# Substitutions in an antibody Fv directed at a DUF3802 protein

The target is a DUF3802 domain-containing protein from Colwelliaceae.

Target sequence: MKSLLKSIQYDMLDFIEGEDEGDADYTSEDVKLCITSLLEFMSSMASEAQTLESSKEHVKTVVLSLNSLNHQCGDCLIETDQREDICEFIKKVMSAANVVFSGDITEEWREW

Starting Fv, numbered sequentially along each chain: VH: QVQLVQSGAEVKKPGASVKVSCKAFGYTSGIPAVHWVRQAPGQGLEWVGWIIPVFDITNYAQKFQGRVTMTRDTSISTAYMELSRLRSDDTAVYYCARLHSPSQFSWIWGQGTMVTVSS VL: DIQMTQSPSSVSASVGDRVTIACRASESISNKLNWYQQRPGKAPQLLIYAASNLQSGVPSRFSGSGSGTDFTLTINSLQPEDFATYYCQQSSTLQLTFGGGTKLEIK

Predicted complex (target, then binder):
Amino acid sequence: MKSLLKSIQYDMLDFIEGEDEGDADYTSEDVKLCITSLLEFMSSMASEAQTLESSKEHVKTVVLSLNSLNHQCGDCLIETDQREDICEFIKKVMSAANVVFSGDITEEWREW
Amino acid sequence: QVQLVQSGAEVKKPGASVKVSCKAFGYTSGIPAVHWVRQAPGQGLEWVGWIIPVFDITNYAQKFQGRVTMTRDTSISTAYMELSRLRSDDTAVYYCARLHSPSQFSWIWGQGTMVTVSS
Amino acid sequence: DIQMTQSPSSVSASVGDRVTIACRASESISNKLNWYQQRPGKAPQLLIYAASNLQSGVPSRFSGSGSGTDFTLTINSLQPEDFATYYCQQSSTLQLTFGGGTKLEIK
């Protein structure tokens, strides 16, 4: 989990560092907001036992938050690699909470 | 039947560190966060931080950043809070707590650990 | 950080009275507000979660209401065991914060 969060964070930060001067569509503060949103999701899932229904509400909350953040970043904050890592993060938290589901639980709300 | 048992009272000098343990008994499944909350004598409650032991992920109150470290040993169902560079205003009872579950709606607290910082 | 302001800081009341305790958040916390009871020398105990939901085993004379920034805890027909200190606590952000407490004393 720590390594997955760091991978998401470092990949986004590396993209900013590699851009031409003034071309980045997002900042290190936008990356921090993304990581904070994932930690808030984890905290919510860890604060009580979950049903599939209650877990879906937590997933909806974080996915909608990331939709909004990514849109503010010109849809450039979350690329394919980050999307895969974020979805894996959500899946691992769901599995650790013993919530059984099939398919991509984020697909219903995810715009990235 | 679920219970949190904390280590005993500590007396420390300013500048020292203290490490408080919190052992869970009668554990239920899930990914429970373990919170640390302190209460100075005659004062209100103050949140110190939480750890999610299964993930080893921590979140600290800004006031304690750089002085607090939360760890765990999952093999013995124990969480730890270490506070360094102690000051007299760190004198408090330190509680560990596991936030409630929807199925039981229990907020389970340890008995508290008195930490006294005096010269 | 979200500041939580409780009022009053103390209240004196008699068995059978109705008491109302207020909690105000410095910004909207939706319904992410818990209430705790702490008896002298004991760890706190959860009374109400998500602003209005009674914790299992809590008597129905306790109720919570509010959303956004303004919340209340109401105790109908006070009993001797209700004389304690009450805390609100927000969990809307990663920086959890408690109110300053309200001490409920017997008159």

Every structure and every effect on binding described here comes from computation rather than experiment.

## 1. Heavy I31→V / heavy D56→N / light L94→V

In the starting design, the first reference, heavy I31 rests against target M45, A46, A96 and A97. Heavy D56 forms a salt bridge with target K2, and light L94 meets target L39 and E40. The predicted verdict is strongly detrimental. The candidate cannot be placed reliably on the target. Shorter hydrophobic side chains and the lost charge could each contribute.

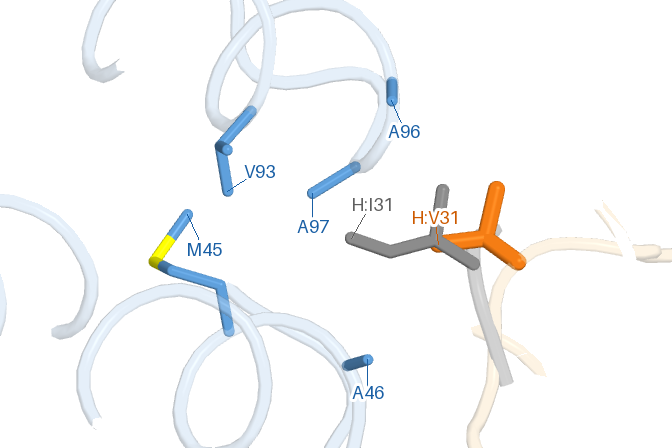
Heavy I31→V beside target M45, A46, A96 and A97, with the old side chain gray, the new one orange and the target residues blue. These views use one predicted model apiece and draw its polar contacts as dashes; only those that persist from model to model count as bonds in the text.

## 2. Heavy P32→L / I57→F / S103→F

Heavy I57 lies against target K2 and M42, while heavy P32 and S103 only graze target A46 and A49, respectively. Predicted affinity is diminished relative to the reference. No dependable binding geometry emerges. All three side chains grow, so crowding is plausible.

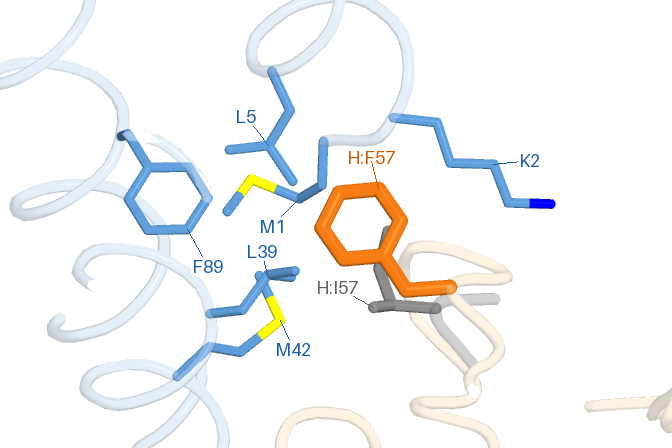
Heavy I57→F near target M1, K2, L39 and M42.

## 3. Heavy I57→T / S101→P / P102→D

Heavy I57 contacts target K2 and M42. In CDR-H3, heavy P102 sits against target A49, which heavy S101 just reaches. Compared with the reference, this candidate is predicted to reduce affinity greatly. Its placement is uncertain, but polar replacements for two nonpolar contact residues may suit the methionine and alanine surface poorly.

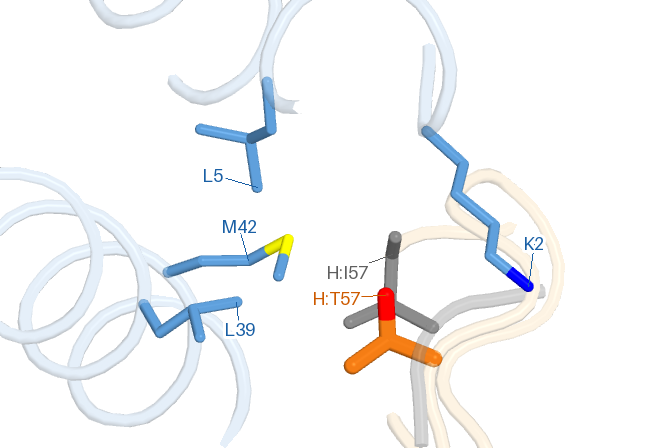
Heavy I57→T near target K2, L5, L39 and M42.

## 4. Heavy S29→W / S103→T

Both serines are peripheral, heavy S29 brushing target N98 and heavy S103 target A49. The prediction is enhanced binding, and the candidate becomes the reference.

Heavy W29 finds no lasting partner, and heavy T103 only skims target Q50 and A97. Hydrogen bonds appear elsewhere: heavy H35 to target S47, heavy W50 to target S43, and between the backbones of heavy P102 and target Q50. The benefit may therefore come from how the loops settle, though neither substitution can be credited alone.

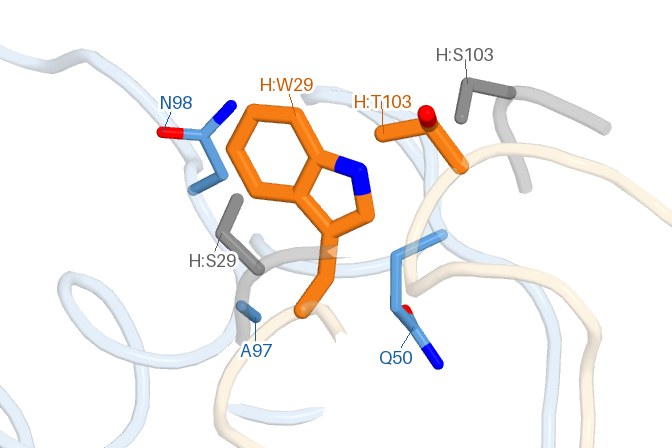
Heavy S29→W / S103→T with target Q50, A97 and N98.

## 5. Heavy G30→H / light L94→V

Heavy G30 has no stable target contact, whereas light L94 leans on target L39 and E40. For this binder, the pair is expected to hinder binding severely. No reliable complex is obtained. Lost glycine flexibility or valine's shorter reach could be responsible.

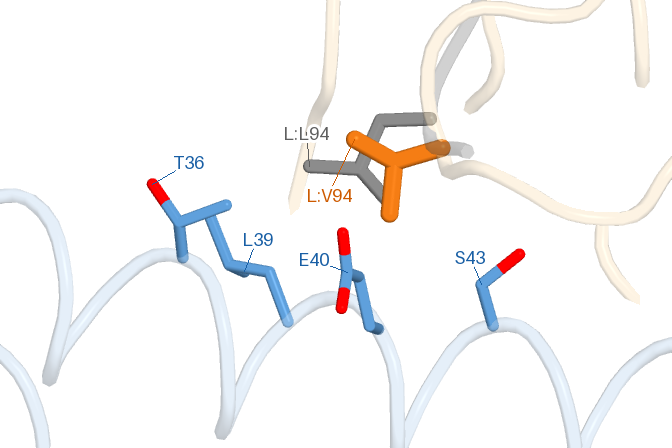
Light L94→V near target T36, L39, E40 and S43.

## 6. Heavy L99→A / T103→I

Heavy L99 packs against target S47 and E48, and heavy T103 lightly touches target Q50 and A97. The computed verdict is strongly detrimental. The binding geometry is unresolved. Alanine removes packing surface and isoleucine removes a hydroxyl, either of which might unsettle CDR-H3.

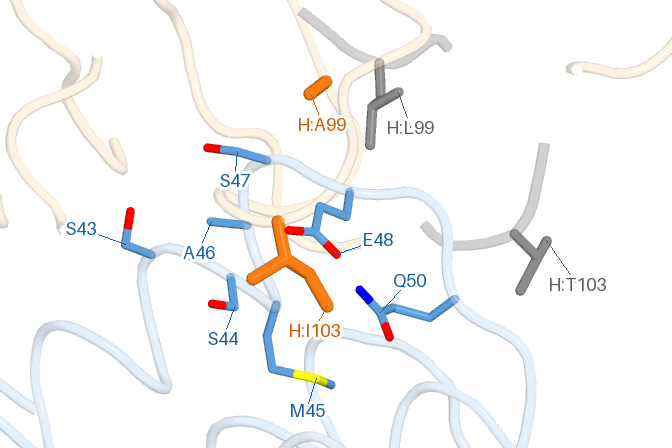
Heavy L99→A / T103→I with target residues including S47, E48 and Q50.

## 7. Heavy G30→A / I57→L / P102→R

Heavy G30 lacks a steady partner, and heavy I57 contacts target M42. Heavy P102 rests on target A97 and shares a backbone hydrogen bond with target Q50. Modelled affinity falls far below that of the reference. With no trustworthy pose the cause stays open, although a long, charged arginine seems a poor match for the alanine that proline covered.

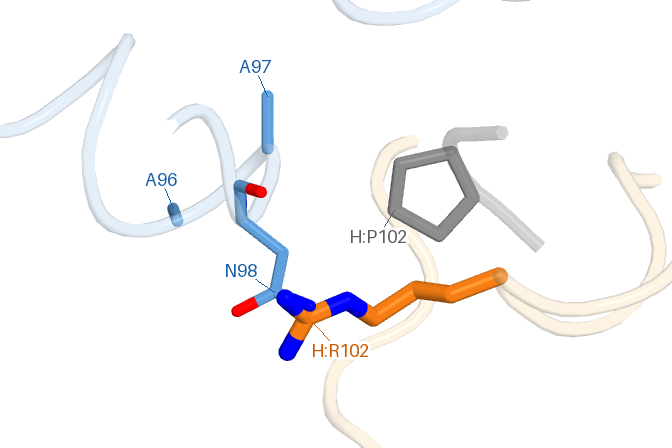
Heavy P102→R near target A96, A97 and N98.

## 8. Heavy I31→V / F105→Y

Heavy I31 covers target A46, V93, A96 and A97, and heavy F105 meets target A49. Against the reference, the candidate is predicted to lose much affinity. It adopts no convincing orientation. Valine may underfill the hydrophobic patch, or the tyrosine hydroxyl may be hard to accommodate.

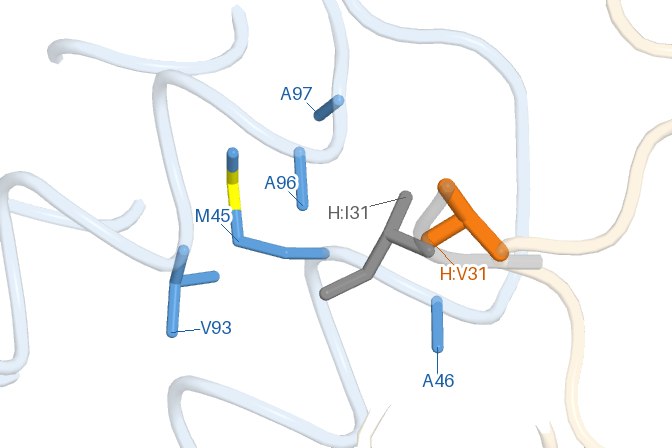
Heavy I31→V beside target A46, V93, A96 and A97.

## 9. Heavy S101→P

In the reference, heavy S101 makes no persistent contact with the target. The prediction is sharply reduced binding. The complex cannot be modelled with confidence. Proline restricts the backbone and removes its amide hydrogen, so it probably disfavors the conformation this version of CDR-H3 uses.

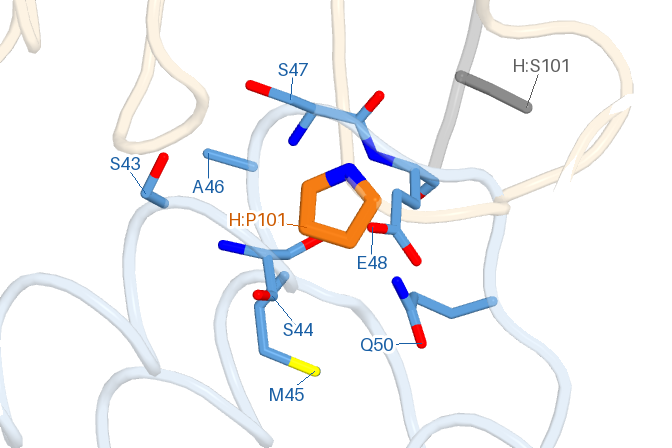
Heavy S101→P with target S43 to E48 and Q50.

## 10. Heavy P102→G

Heavy P102 contacts target A97 and hydrogen-bonds, backbone to backbone, with target Q50. For this binder, glycine is expected to hinder binding. Heavy G102 keeps neither interaction. The hydrogen bonds from heavy H35 and W50 to target S47 and S43 also disappear, as does the packing of heavy W107 against target S47. The rigid proline may thus help seat the wider interface.

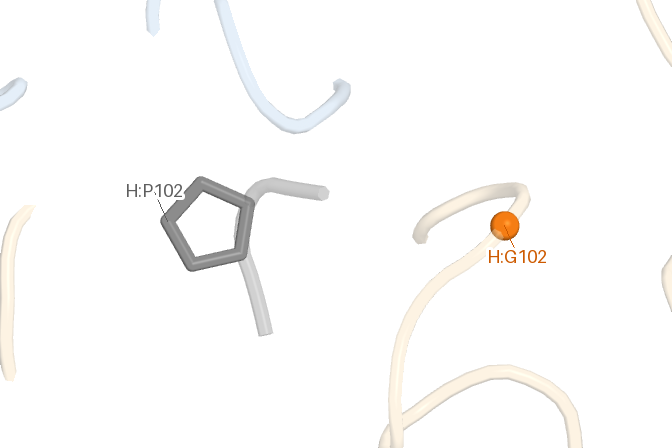
Heavy P102→G, with no target residue near enough to be drawn.

## 11. Heavy D56→Y

Heavy D56 holds target K2 through a salt bridge and a backbone hydrogen bond. The predicted verdict is strongly detrimental. No reliable pose is available, but tyrosine cannot supply the negative charge that complements lysine, and its bulk may add to the cost.

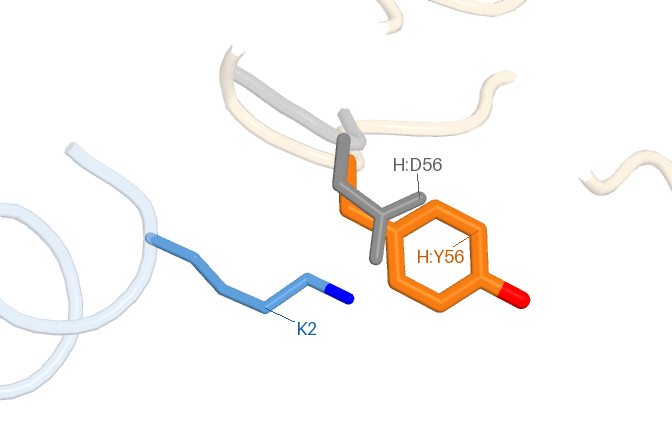
Heavy D56→Y beside target K2.

## 12. Heavy I31→L

Heavy I31 lies across target A46, V93, A96 and A97. Predicted affinity improves over the reference, and the substitution is carried forward. Heavy L31 keeps the alanine contacts but not that with target V93, so contacts alone do not explain the gain. Leucine branches farther from the backbone and may fit this helical surface more comfortably.

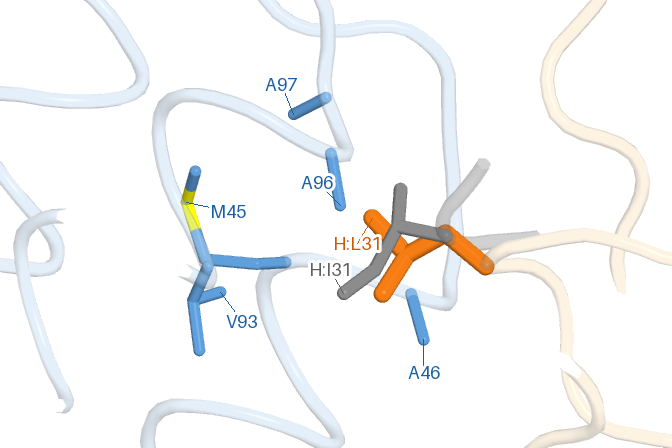
Heavy I31→L beside target M45, A46, V93, A96 and A97.

## 13. Heavy G30→K / S101→P

Neither heavy G30 nor heavy S101 engages the target consistently. Compared with the reference, the pair is predicted to reduce affinity. The new residues likewise find no stable partners, although heavy W29 now reaches target A49. The contacts do not account for the decline, which may reflect altered loop conformations.

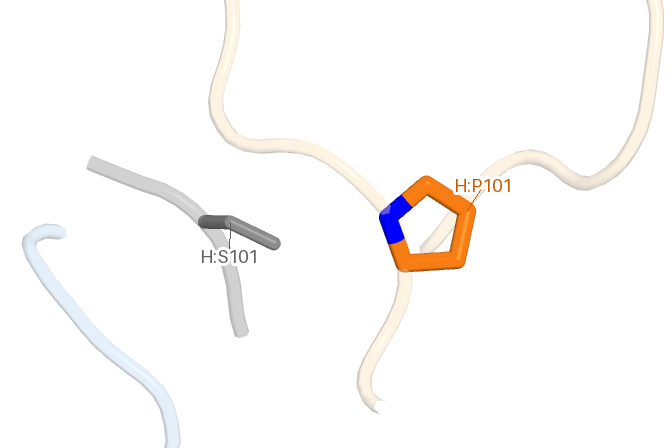
Heavy S101→P, with no target residue within drawing range.

## 14. Heavy L99→P / S101→P / Q104→P

In the current reference, none of these CDR-H3 residues holds a steady target contact. The prediction is enhanced binding, and all three prolines enter the reference.

The Fv shifts on the target. Heavy P99 now packs against target E48 and A49, heavy P101 against target N98, and heavy P104 against target T51. Heavy L31 extends to target M42, while heavy H35 rests on target S47 and hydrogen-bonds to its backbone. In exchange, heavy F55 leaves target V93 and A96, and heavy D56 loses its backbone hydrogen bond to target K2.

Together, the prolines may fix CDR-H3 in a shape that complements the target's loops. Heavy S101→P was unfavorable alone, so its effect appears to depend on the surrounding sequence.

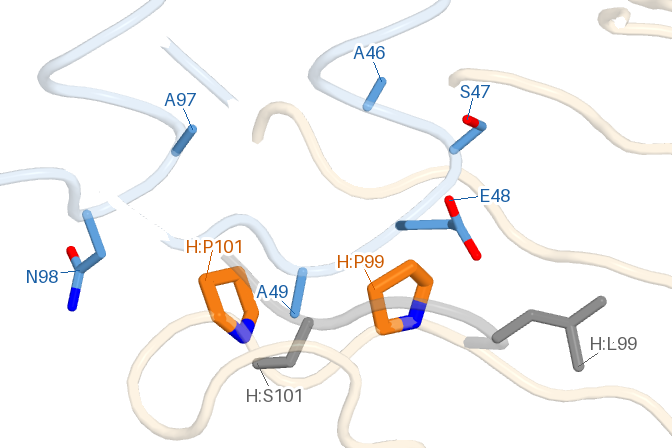
Heavy L99→P / S101→P with target residues including E48, A49 and N98.

## 15. Heavy P104→Q / F105→Y

Heavy P104 touches target T51. Heavy F105 lies against target E48 and T51, and its backbone hydrogen-bonds to that of target A49. For this binder, the pair is expected to hinder binding severely.

Heavy Q104 has no lasting contact, and heavy Y105 packs only against target A49. Heavy W107 gains target E48, but heavy H35 no longer packs against target S47. The loop probably rearranges, whether from the lost proline, the added hydroxyl or both.

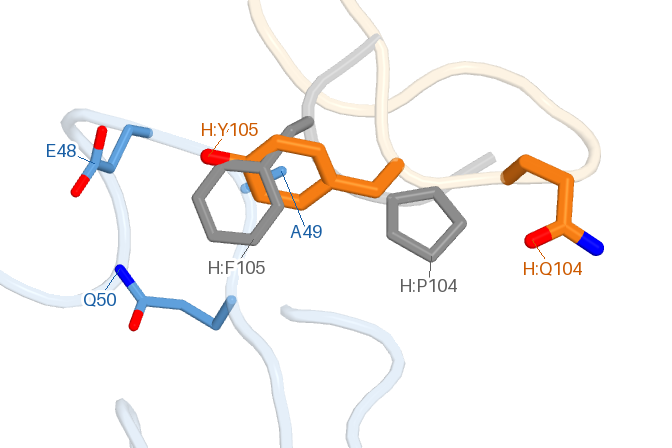
Heavy P104→Q / F105→Y near target E48, A49 and Q50.

## 16. Heavy P99→V

Heavy P99 sits against target E48 and A49. The computed verdict is strongly detrimental. Valine merely grazes target S47 and E48. Heavy H35 and P104 lose their packing against target S47 and T51, and heavy F105 loses its backbone bond to target A49. Since valine is similar in size and also nonpolar, proline's backbone constraint is the likelier requirement in this loop.

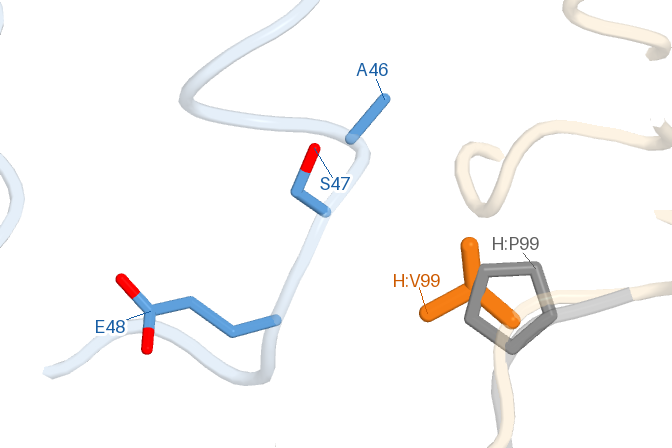
Heavy P99→V near target A46, S47 and E48.

## 17. Light K32→R / N34→R

Light K32 forms a salt bridge with target E57, and light N34 hydrogen-bonds to target E48. Relative to the reference, the pair is predicted to reduce affinity greatly.

Light R34 packs against target E48 and forms a salt bridge with it, and heavy P99 gains target S47, but light R32 disengages. The new ion pair may not repay the lost one and the cost of burying a bulky charged group.

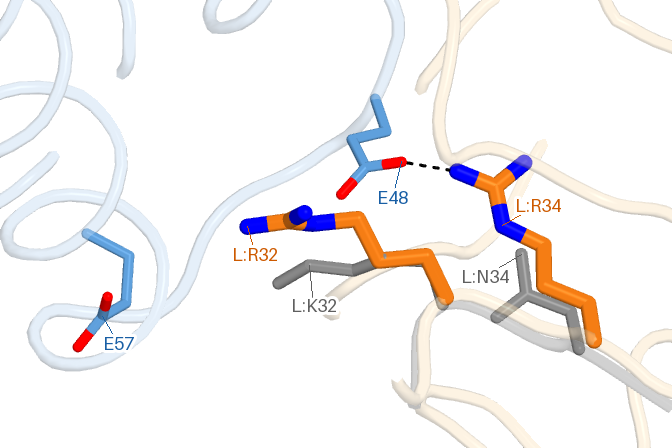
Light K32→R / N34→R with target E48 and E57.

## The final design and what the target favors

Candidate 14 is the best design, with predicted binding far better than at the start and a moderately confident interface. It carries heavy S29→W / I31→L / L99→P / S101→P / S103→T / Q104→P.

Final sequence: VH: QVQLVQSGAEVKKPGASVKVSCKAFGYTWGLPAVHWVRQAPGQGLEWVGWIIPVFDITNYAQKFQGRVTMTRDTSISTAYMELSRLRSDDTAVYYCARPHPPTPFSWIWGQGTMVTVSS VL: DIQMTQSPSSVSASVGDRVTIACRASESISNKLNWYQQRPGKAPQLLIYAASNLQSGVPSRFSGSGSGTDFTLTINSLQPEDFATYYCQQSSTLQLTFGGGTKLEIK

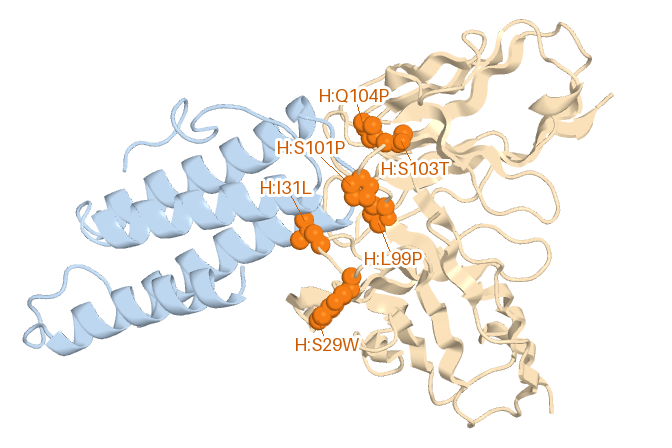
The whole final complex, with the target pale blue, the binder pale orange and the side chains that differ from the start as orange spheres.

The predictions favor nonpolar cover for the target's helical surface. Leucine is preferred to isoleucine at heavy 31, where it spans target M42, M45, A46, A96 and A97. Heavy W50, I52 and F55 and light L94 extend the packing around target L39, M42 and S43, although none was varied alone.

Against target E48, A49, T51 and N98, the models favor a rigid CDR-H3, with prolines together at heavy 99, 101 and 104, and with heavy P102 and F105 retained. Polar contacts complete the site: the backbone of heavy A33 with target A46, heavy H35 with target S47, light N34 and S91 with target E48, and light K32 with target E57.

The predictions argue against valine at heavy 99 in the proline-rich loop and, in the earlier pose, against glycine at heavy 102, proline added alone at heavy 101, and tyrosine in place of heavy D56. Valine at heavy 31 or light 94, replacements of heavy I57, tyrosine at heavy 105 and the paired light-chain arginines also warrant caution, though each was seen only in combination.